Client: Which surface of the target does this antibody Fv cover?

Consultant: A patch of helices and adjoining loops on an Lrp/AsnC family transcriptional regulator from Alphaproteobacteria, where aromatic and aliphatic side chains lie among charged ones.

Client: Here is the target: MPDPACPGAVERNFVQLDKRDLKILHELQADNTITYRELANRVALSPSACVARVKQLEDQGYILGYHAAIAIERVRPTFVMVAEVSMASHVPDDLAQFDALLISMPEVIEVLRVNGPFDYIVKFLLSDVREWQGFAHRLLAPQNRVEKMVSHVVMQELKPFRGYPIPQR

And the starting binder: VH: EVQLVQSGAEVKKPGASVKVSCKASGYTLNLLRMHWVRQAPGQGLEWIGGIITTDGSTIYRRKFQGRVTMTADTSTSTVYMELSSLRSEDTAVYYCARRTLTILGYWGQGTLVTVSS VL: DVQVTQSPSSLSASVGDRVTITCRSSQSLQNSKGYNALSWYLHKPGKAPQLLIYEASLRASGVPDRFSGSGSGTDFTLTISSLQPEDFATYYCMQIFTPPLTFGQGTKVEIK

A model of the two together, with the target as the first chain:
Amino acid sequence: MPDPACPGAVERNFVQLDKRDLKILHELQADNTITYRELANRVALSPSACVARVKQLEDQGYILGYHAAIAIERVRPTFVMVAEVSMASHVPDDLAQFDALLISMPEVIEVLRVNGPFDYIVKFLLSDVREWQGFAHRLLAPQNRVEKMVSHVVMQELKPFRGYPIPQR
Amino acid sequence: EVQLVQSGAEVKKPGASVKVSCKASGYTLNLLRMHWVRQAPGQGLEWIGGIITTDGSTIYRRKFQGRVTMTADTSTSTVYMELSSLRSEDTAVYYCARRTLTILGYWGQGTLVTVSS
Amino acid sequence: DVQVTQSPSSLSASVGDRVTITCRSSQSLQNSKGYNALSWYLHKPGKAPQLLIYEASLRASGVPDRFSGSGSGTDFTLTISSLQPEDFATYYCMQIFTPPLTFGQGTKVEIK
Repeated sequence: MPDPACPGAVERNFVQLDKRDLKILHELQADNTITYRELANRVALSPSACVARVKQLEDQGYILGYHAAIAIERVRPTFVMVAEVSMASHVPDDLAQFDALLISMPEVIEVLRVNGPFDYIVKFLLSDVREWQGFAHRLLAPQNRVEKMVSHVVMQELKPFRGYPIPQR
Repeated sequence: EVQLVQSGAEVKKPGASVKVSCKASGYTLNLLRMHWVRQAPGQGLEWIGGIITTDGSTIYRRKFQGRVTMTADTSTSTVYMELSSLRSEDTAVYYCARRTLTILGYWGQGTLVTVSS
Repeated sequence: DVQVTQSPSSLSASVGDRVTITCRSSQSLQNSKGYNALSWYLHKPGKAPQLLIYEASLRASGVPDRFSGSGSGTDFTLTISSLQPEDFATYYCMQIFTPPLTFGQGTKVEIK
């Protein structure tokens, strides 16, 4: 099966998963420390059937990873920014260079290329406003061809990402 | 059936480094949570550490902290374990294994690393 | 760190014998939902370890019925009800409750 990290390489068929697969995805998204005994109980399969199905979901790229949800503000100083970035050039090579730059920066925790009046929405995790000022200065360097950057301090994260709605069939 | 295929046996001198690879074979396989375990001659199995391949997060047994580095190349479905400052007691068979929830269900064939002067 | 200790370290047995191997953990391996994070592995020279039992008592796919696991908390047992020639190997318990993951020191089963 195609590598899920290579978008556009192979088209996926949404009807390949049965209702038990979808329920497994739902349970694993909610609690990836769940045991096979408990998963089996919740999805009405034997533990061995759950092992086989979870393996297959991983192998086929439906499960991309497992992560803890971290209360990062309790771990380190946090200063979260969201920026709308407009590029002066839409030449594919220029966009690819800027993509690579953003992806390389650990302070950048999310990057979306979007349609509409600007080209990117970028989310940063920094320690304070001075770190952001230095970071913004680097992004606005002339070689990066940024036309405009509008930044927003995140005042409160009202609904953190906790997973996708998994259809139940 | 899925196979984890490890690199071949290595002979190293004390003080050198070794880098062992572990690649999914047979079809595309996501190497999500990978672990390394070794067995020295006459000894039991010993966990070395693990890596989450999607973000490169690692955890190592304290005894190996500072000498071991685990990395992943998702484009080739391969994980690596590098052990530095080798000593004779590092002579062992090194295994990679894939964790799925509560099991280490898939294992590589093992790589013999011999450290001798 | 969680330590797990196996007993015995070795044994000799005949084909058809019942074999019992114990594993004791320095702390409870029972998670908040009552499940036990202990596995049993079989290891033969020149081969990768093979999962036999997981979550203390669940048999892995393809493992014969003569293998069974029991126990909870800190005390666990692997039983081979009728030893076969292919069962001569070294057996390990392993806790997966918390890193570092730890194995018992192993039990070598030799057929006389």

Consultant: Numbering is sequential along each chain, not by an antibody scheme. Binder residues are marked VH or VL. All structures and binding effects here are computed, not measured, and may be mistaken.

Client: Take the start as the incumbent, the best design so far. Can the VL K33R+L58I mutant out-bind it in the predictions?

Consultant: No, it is predicted to fall short. VL K33 in CDR-L1 forms a salt bridge with target D31 but lies near the target's positive R42, while VL L58 in CDR-L2 rests against target R37 and P47. The mutant has no reliable modelled placement. A bulkier cation or a differently branched side chain may fit poorly, but neither swap can be singled out.

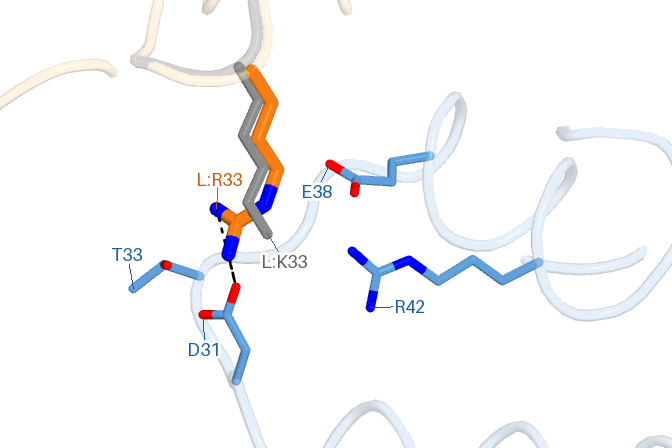
VL K33R near target D31, E38 and R42, with the old side chain gray, the new one orange and target residues blue. Throughout, dashed lines are the polar contacts of just the one model drawn; only those that persist from model to model count as bonds in the text.

Client: Does VH T100S weaken the predicted interaction?

Consultant: No, the predicted interaction tightens greatly, and this becomes the incumbent. In CDR-H3, VH T100 hydrogen-bonds to target E58 and, through its backbone, to target Y36. Serine keeps both bonds and gives up contact with target V54. Meanwhile, target E38 gains contact with VL K33 and loses its hydrogen bond to VL Y35. My inference is that the hydroxyl is useful here, while threonine's extra methyl crowds the site.

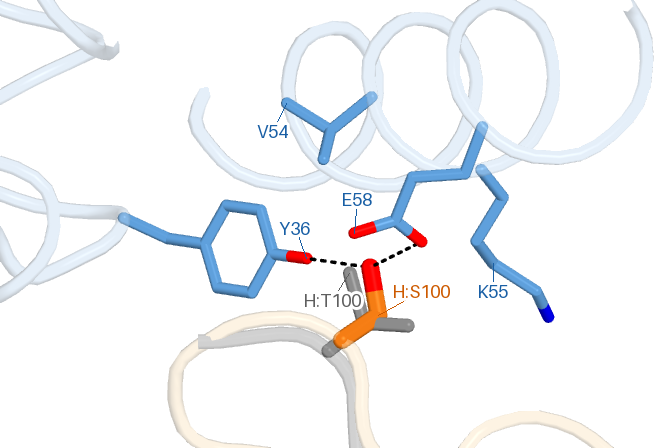
VH T100S with target Y36, V54, K55 and E58.

Client: True or false: the VH R98H mutant is predicted to bind less tightly than the incumbent.

Consultant: True, it is expected to bind far less tightly. VH R98 in CDR-H3 makes salt bridges to E58 and D59 on a target helix. Histidine is shorter and mostly uncharged, so it probably cannot serve that acidic pair, though the mutant yields no dependable structure to inspect.

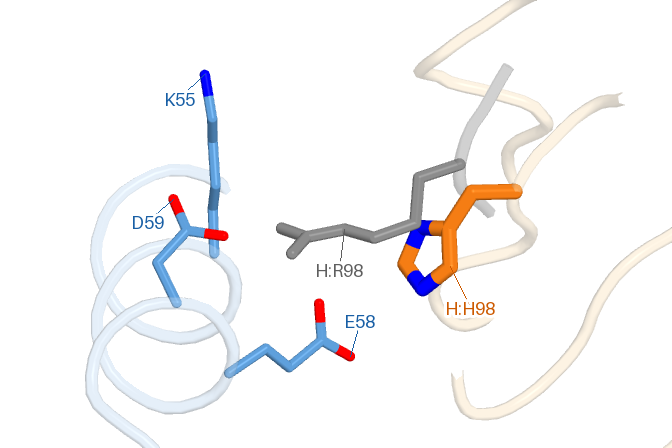
VH R98H with target K55, E58 and D59.

Client: Tell me what VH L32V does to computed affinity.

Consultant: It lowers computed affinity sharply. VH L32 in CDR-H1 nestles against target E58, I63, L64 and Y66, a largely hydrophobic patch. How the mutant sits is uncertain, but valine is plausibly too short to fill that space.

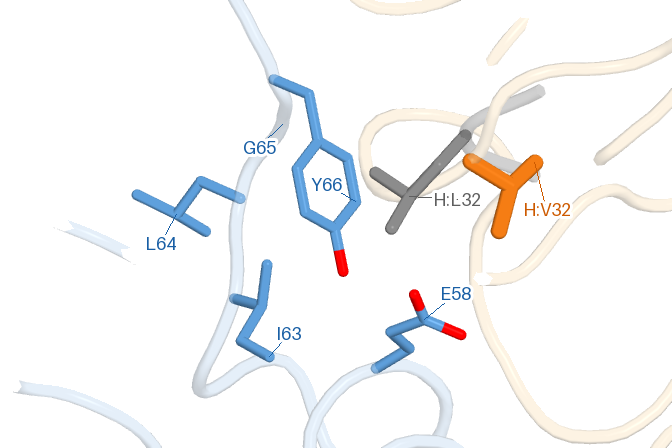
VH L32V with target E58, I63, L64 and Y66.

Client: Say whether VH L101M hurts or helps modelled binding.

Consultant: It hurts modelled binding. VH L101 in CDR-H3 lies against target L28 and Y36. Methionine keeps those and also reaches target I34, T35, L39 and V54, while VL K33 loses its contact with target E38. Touching more residues need not mean fitting better: the flexible methionine may cost more to hold still, or may nudge its neighbours.

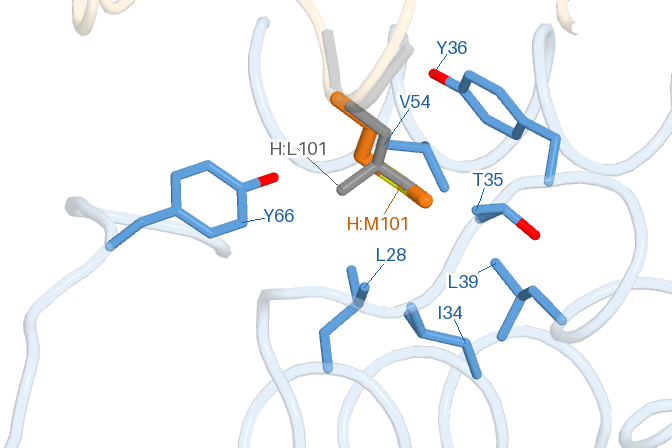
VH L101M among target L28, I34, T35, Y36, L39 and V54.

Client: My colleague thinks VH L29S+R99Q is predicted to bind more poorly than the incumbent. What is your opinion?

Consultant: The prediction agrees with your colleague, by a wide margin. VH L29 in CDR-H1 leans on target D59, whereas serine finds no lasting partner. VH 99 in CDR-H3 only grazes target E58, as either arginine or glutamine. VH R33 also loses contact with target Y66. Lost packing or lost positive charge could matter, and this pair cannot separate them.

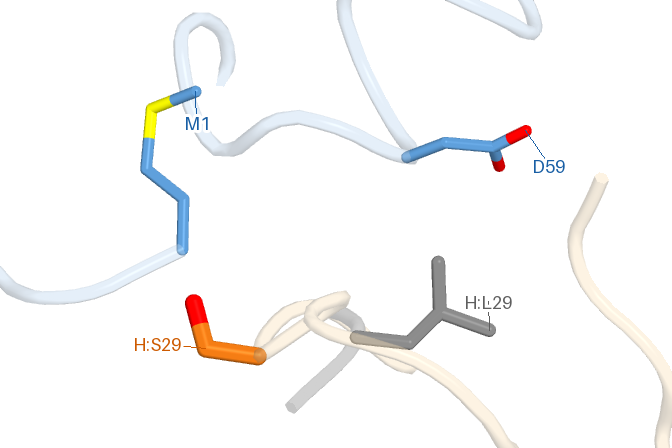
VH L29S with target M1 and D59.

Client: Can VH I52D+D55I out-bind the incumbent, as modelled?

Consultant: Yes, as modelled it can, and both swaps are carried forward. Neither original CDR-H2 residue holds a steady contact. Now VH I55 rests on target H67, VH D52 brushes target Y66 and H67, and VH L101 gains contact with target Y66. A nonpolar surface against the histidine ring is a plausible benefit, but the credit belongs to the pair.

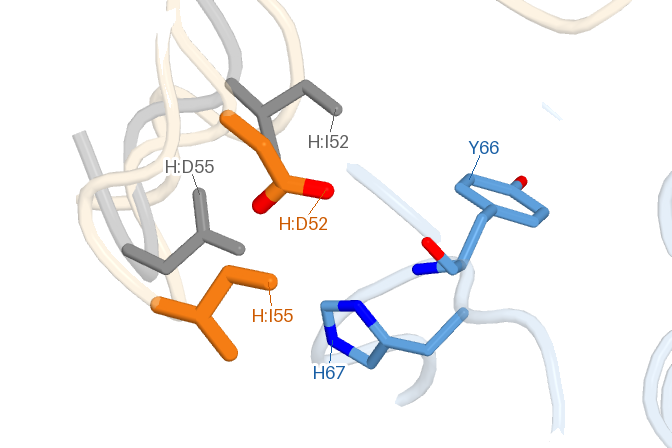
VH I52D+D55I with target Y66 and H67.

Client: Does VH L29S alone weaken the computed interaction?

Consultant: No, the computed interaction is essentially unaffected, so the incumbent stays. Here VH L29 only skims target D59, so little is lost when serine lets go. That points toward VH R99Q in the earlier pair, perhaps through charge or loop shape, although the background has changed since.

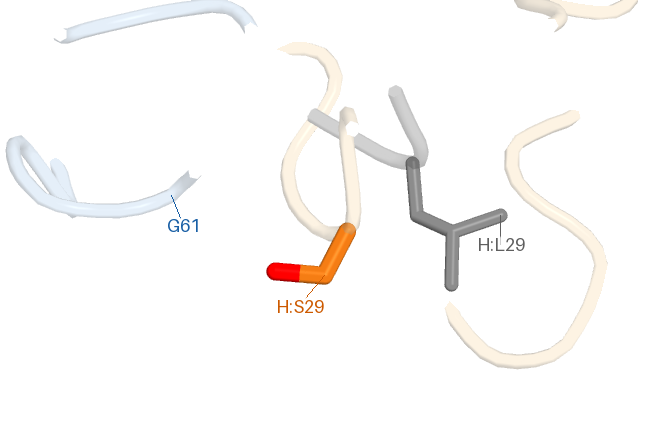
VH L29S with target G61.

Client: True or false: VL A37L is expected to bind less tightly than the incumbent.

Consultant: False; it is predicted to bind more tightly and becomes the incumbent. VL A37 in CDR-L1 has no consistent target contact, and leucine only just reaches target T35. So light a touch hardly explains the gain. The larger side chain might brace neighbouring binder loops.

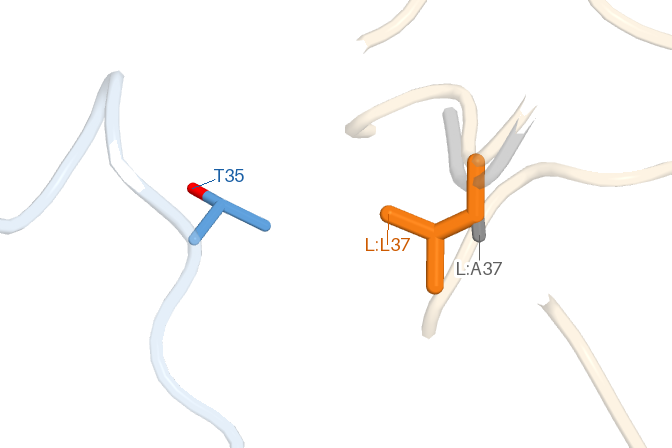
VL A37L with target T35.

Client: Tell me what VH Y27F+D52T does to predicted affinity.

Consultant: It lowers predicted affinity. In CDR-H1, VH F27 settles against target D59, which tyrosine only grazes. VH T52 still brushes target Y66 but no longer H67. VH L31 gains a backbone-to-backbone hydrogen bond with target L64, while VH S100 loses a hydrogen bond to target Y36. That loss may outweigh the gains, but I cannot assign it to either swap.

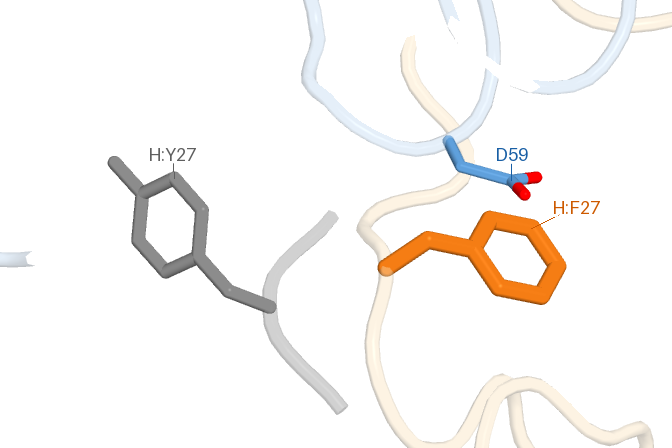
VH Y27F with target D59, the old binder laid onto the new pose.

Client: Say whether VH D52T+G105D hurts or helps predicted binding.

Consultant: It hurts predicted binding badly. VH G105 in CDR-H3 hydrogen-bonds through its backbone to target K55. Aspartate lies against that lysine without the bond and brings negative charge close to target E58. VH T52 makes no steady contact. VH Y27 and L31 gain contacts, but VH L32, R33 and L101 lose target L64, Y66 and V54, respectively. Repulsion is a reasonable suspect, since the other mutant with VH D52T suffers less, but neither swap is isolated.

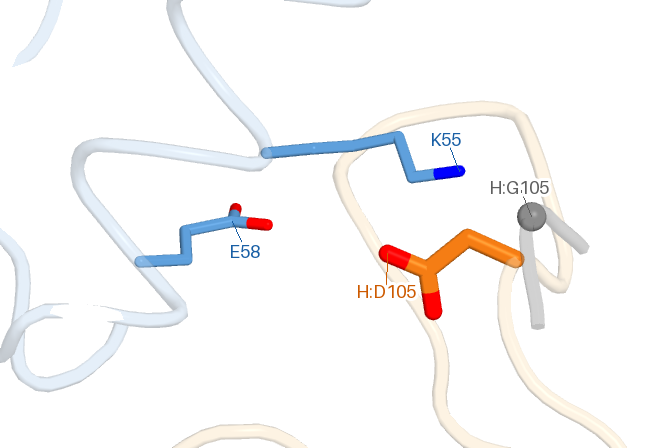
VH G105D with target K55 and E58.

Client: Is it true, as my colleague thinks, that VH D52N has poorer modelled binding than the incumbent?

Consultant: No, modelled binding is comparable, and the incumbent stays. Asparagine replaces aspartate's glancing contacts at target Y66 and H67 with a hydrogen bond to the Y66 backbone. The negative charge at VH 52 therefore seems dispensable, and the new bond brings no evident net benefit.

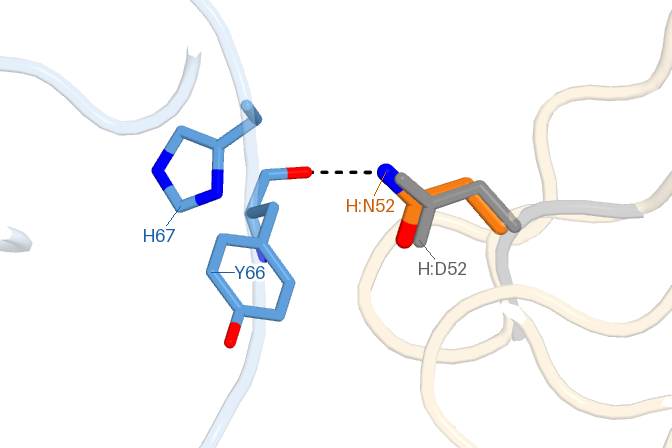
VH D52N with target Y66 and H67.

Client: Can VH R98Y+S100K be expected to out-bind the incumbent?

Consultant: No, it is predicted to fall far short. The swaps remove the arginine that pairs with target E58 and D59 and the hydroxyl that bonds to target Y36 and E58. No trustworthy bound arrangement emerges. Lost salt bridges and crowding at VH 100 would both fit the earlier single swaps, but their shares are unknown.

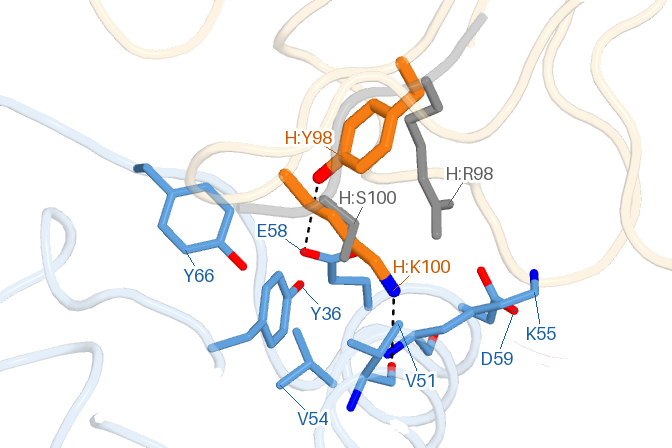
VH R98Y+S100K with target Y36, V54, K55, E58 and D59.

Client: Does VH G105A weaken the modelled interaction?

Consultant: No, the modelled interaction is about the same, so glycine stays. Alanine trades the backbone hydrogen bond to target K55 for packing against it. There seems to be room for a methyl, suggesting that any trouble with aspartate comes from its charge or greater size.

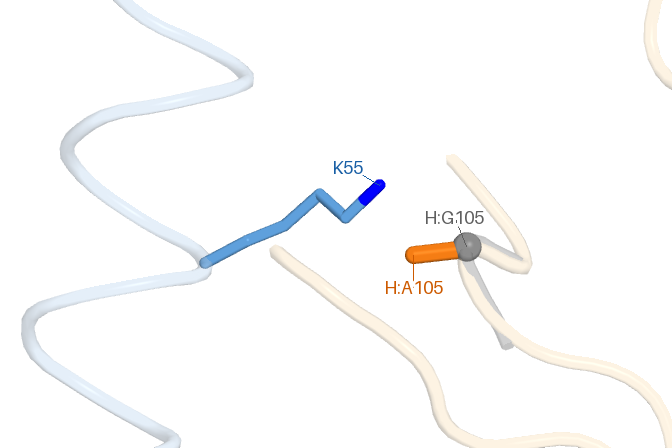
VH G105A with target K55.

Client: Which design ranks best overall?

Consultant: The one carrying VH I52D+D55I+T100S and VL A37L, predicted to bind far better than the start, with a confidently modelled interface. Its sequence is: VH: EVQLVQSGAEVKKPGASVKVSCKASGYTLNLLRMHWVRQAPGQGLEWIGGIDTTIGSTIYRRKFQGRVTMTADTSTSTVYMELSSLRSEDTAVYYCARRSLTILGYWGQGTLVTVSS VL: DVQVTQSPSSLSASVGDRVTITCRSSQSLQNSKGYNLLSWYLHKPGKAPQLLIYEASLRASGVPDRFSGSGSGTDFTLTISSLQPEDFATYYCMQIFTPPLTFGQGTKVEIK

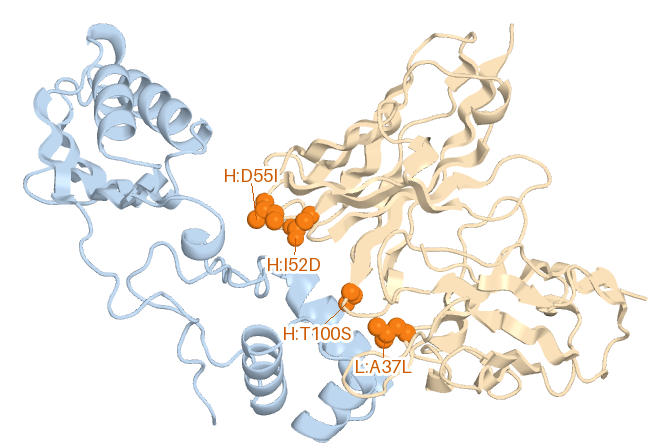
The whole final complex, target pale blue and binder pale orange, with side chains that differ from the start as orange spheres.

Client: So what does this target want from a binder?

Consultant: The predictions favor an interface centred on CDR-H3: arginine at VH 98 for target E58 and D59, a small hydroxyl side chain at VH 100 for target Y36 and E58, and leucine at VH 101 against target L28, Y36, V54 and Y66. They also favor leucine at VH 32 beside target L64, leucine at VL 37, and isoleucine at VH 55 paired with aspartate or asparagine at VH 52. VL Y35, E55 and L58 cover the stretch around target R37, while VL K33 pairs with target D31 and E38.

Serine at VH 29 and alanine at VH 105 appear tolerated. The predictions disfavor losing the charge at VH 98, adding bulk at VH 100, shortening VH 32 and putting methionine at VH 101. On the weaker evidence of paired swaps, they also favor keeping VH R99, VL K33 and VL L58, and avoiding an acidic side chain at VH 105, near target E58.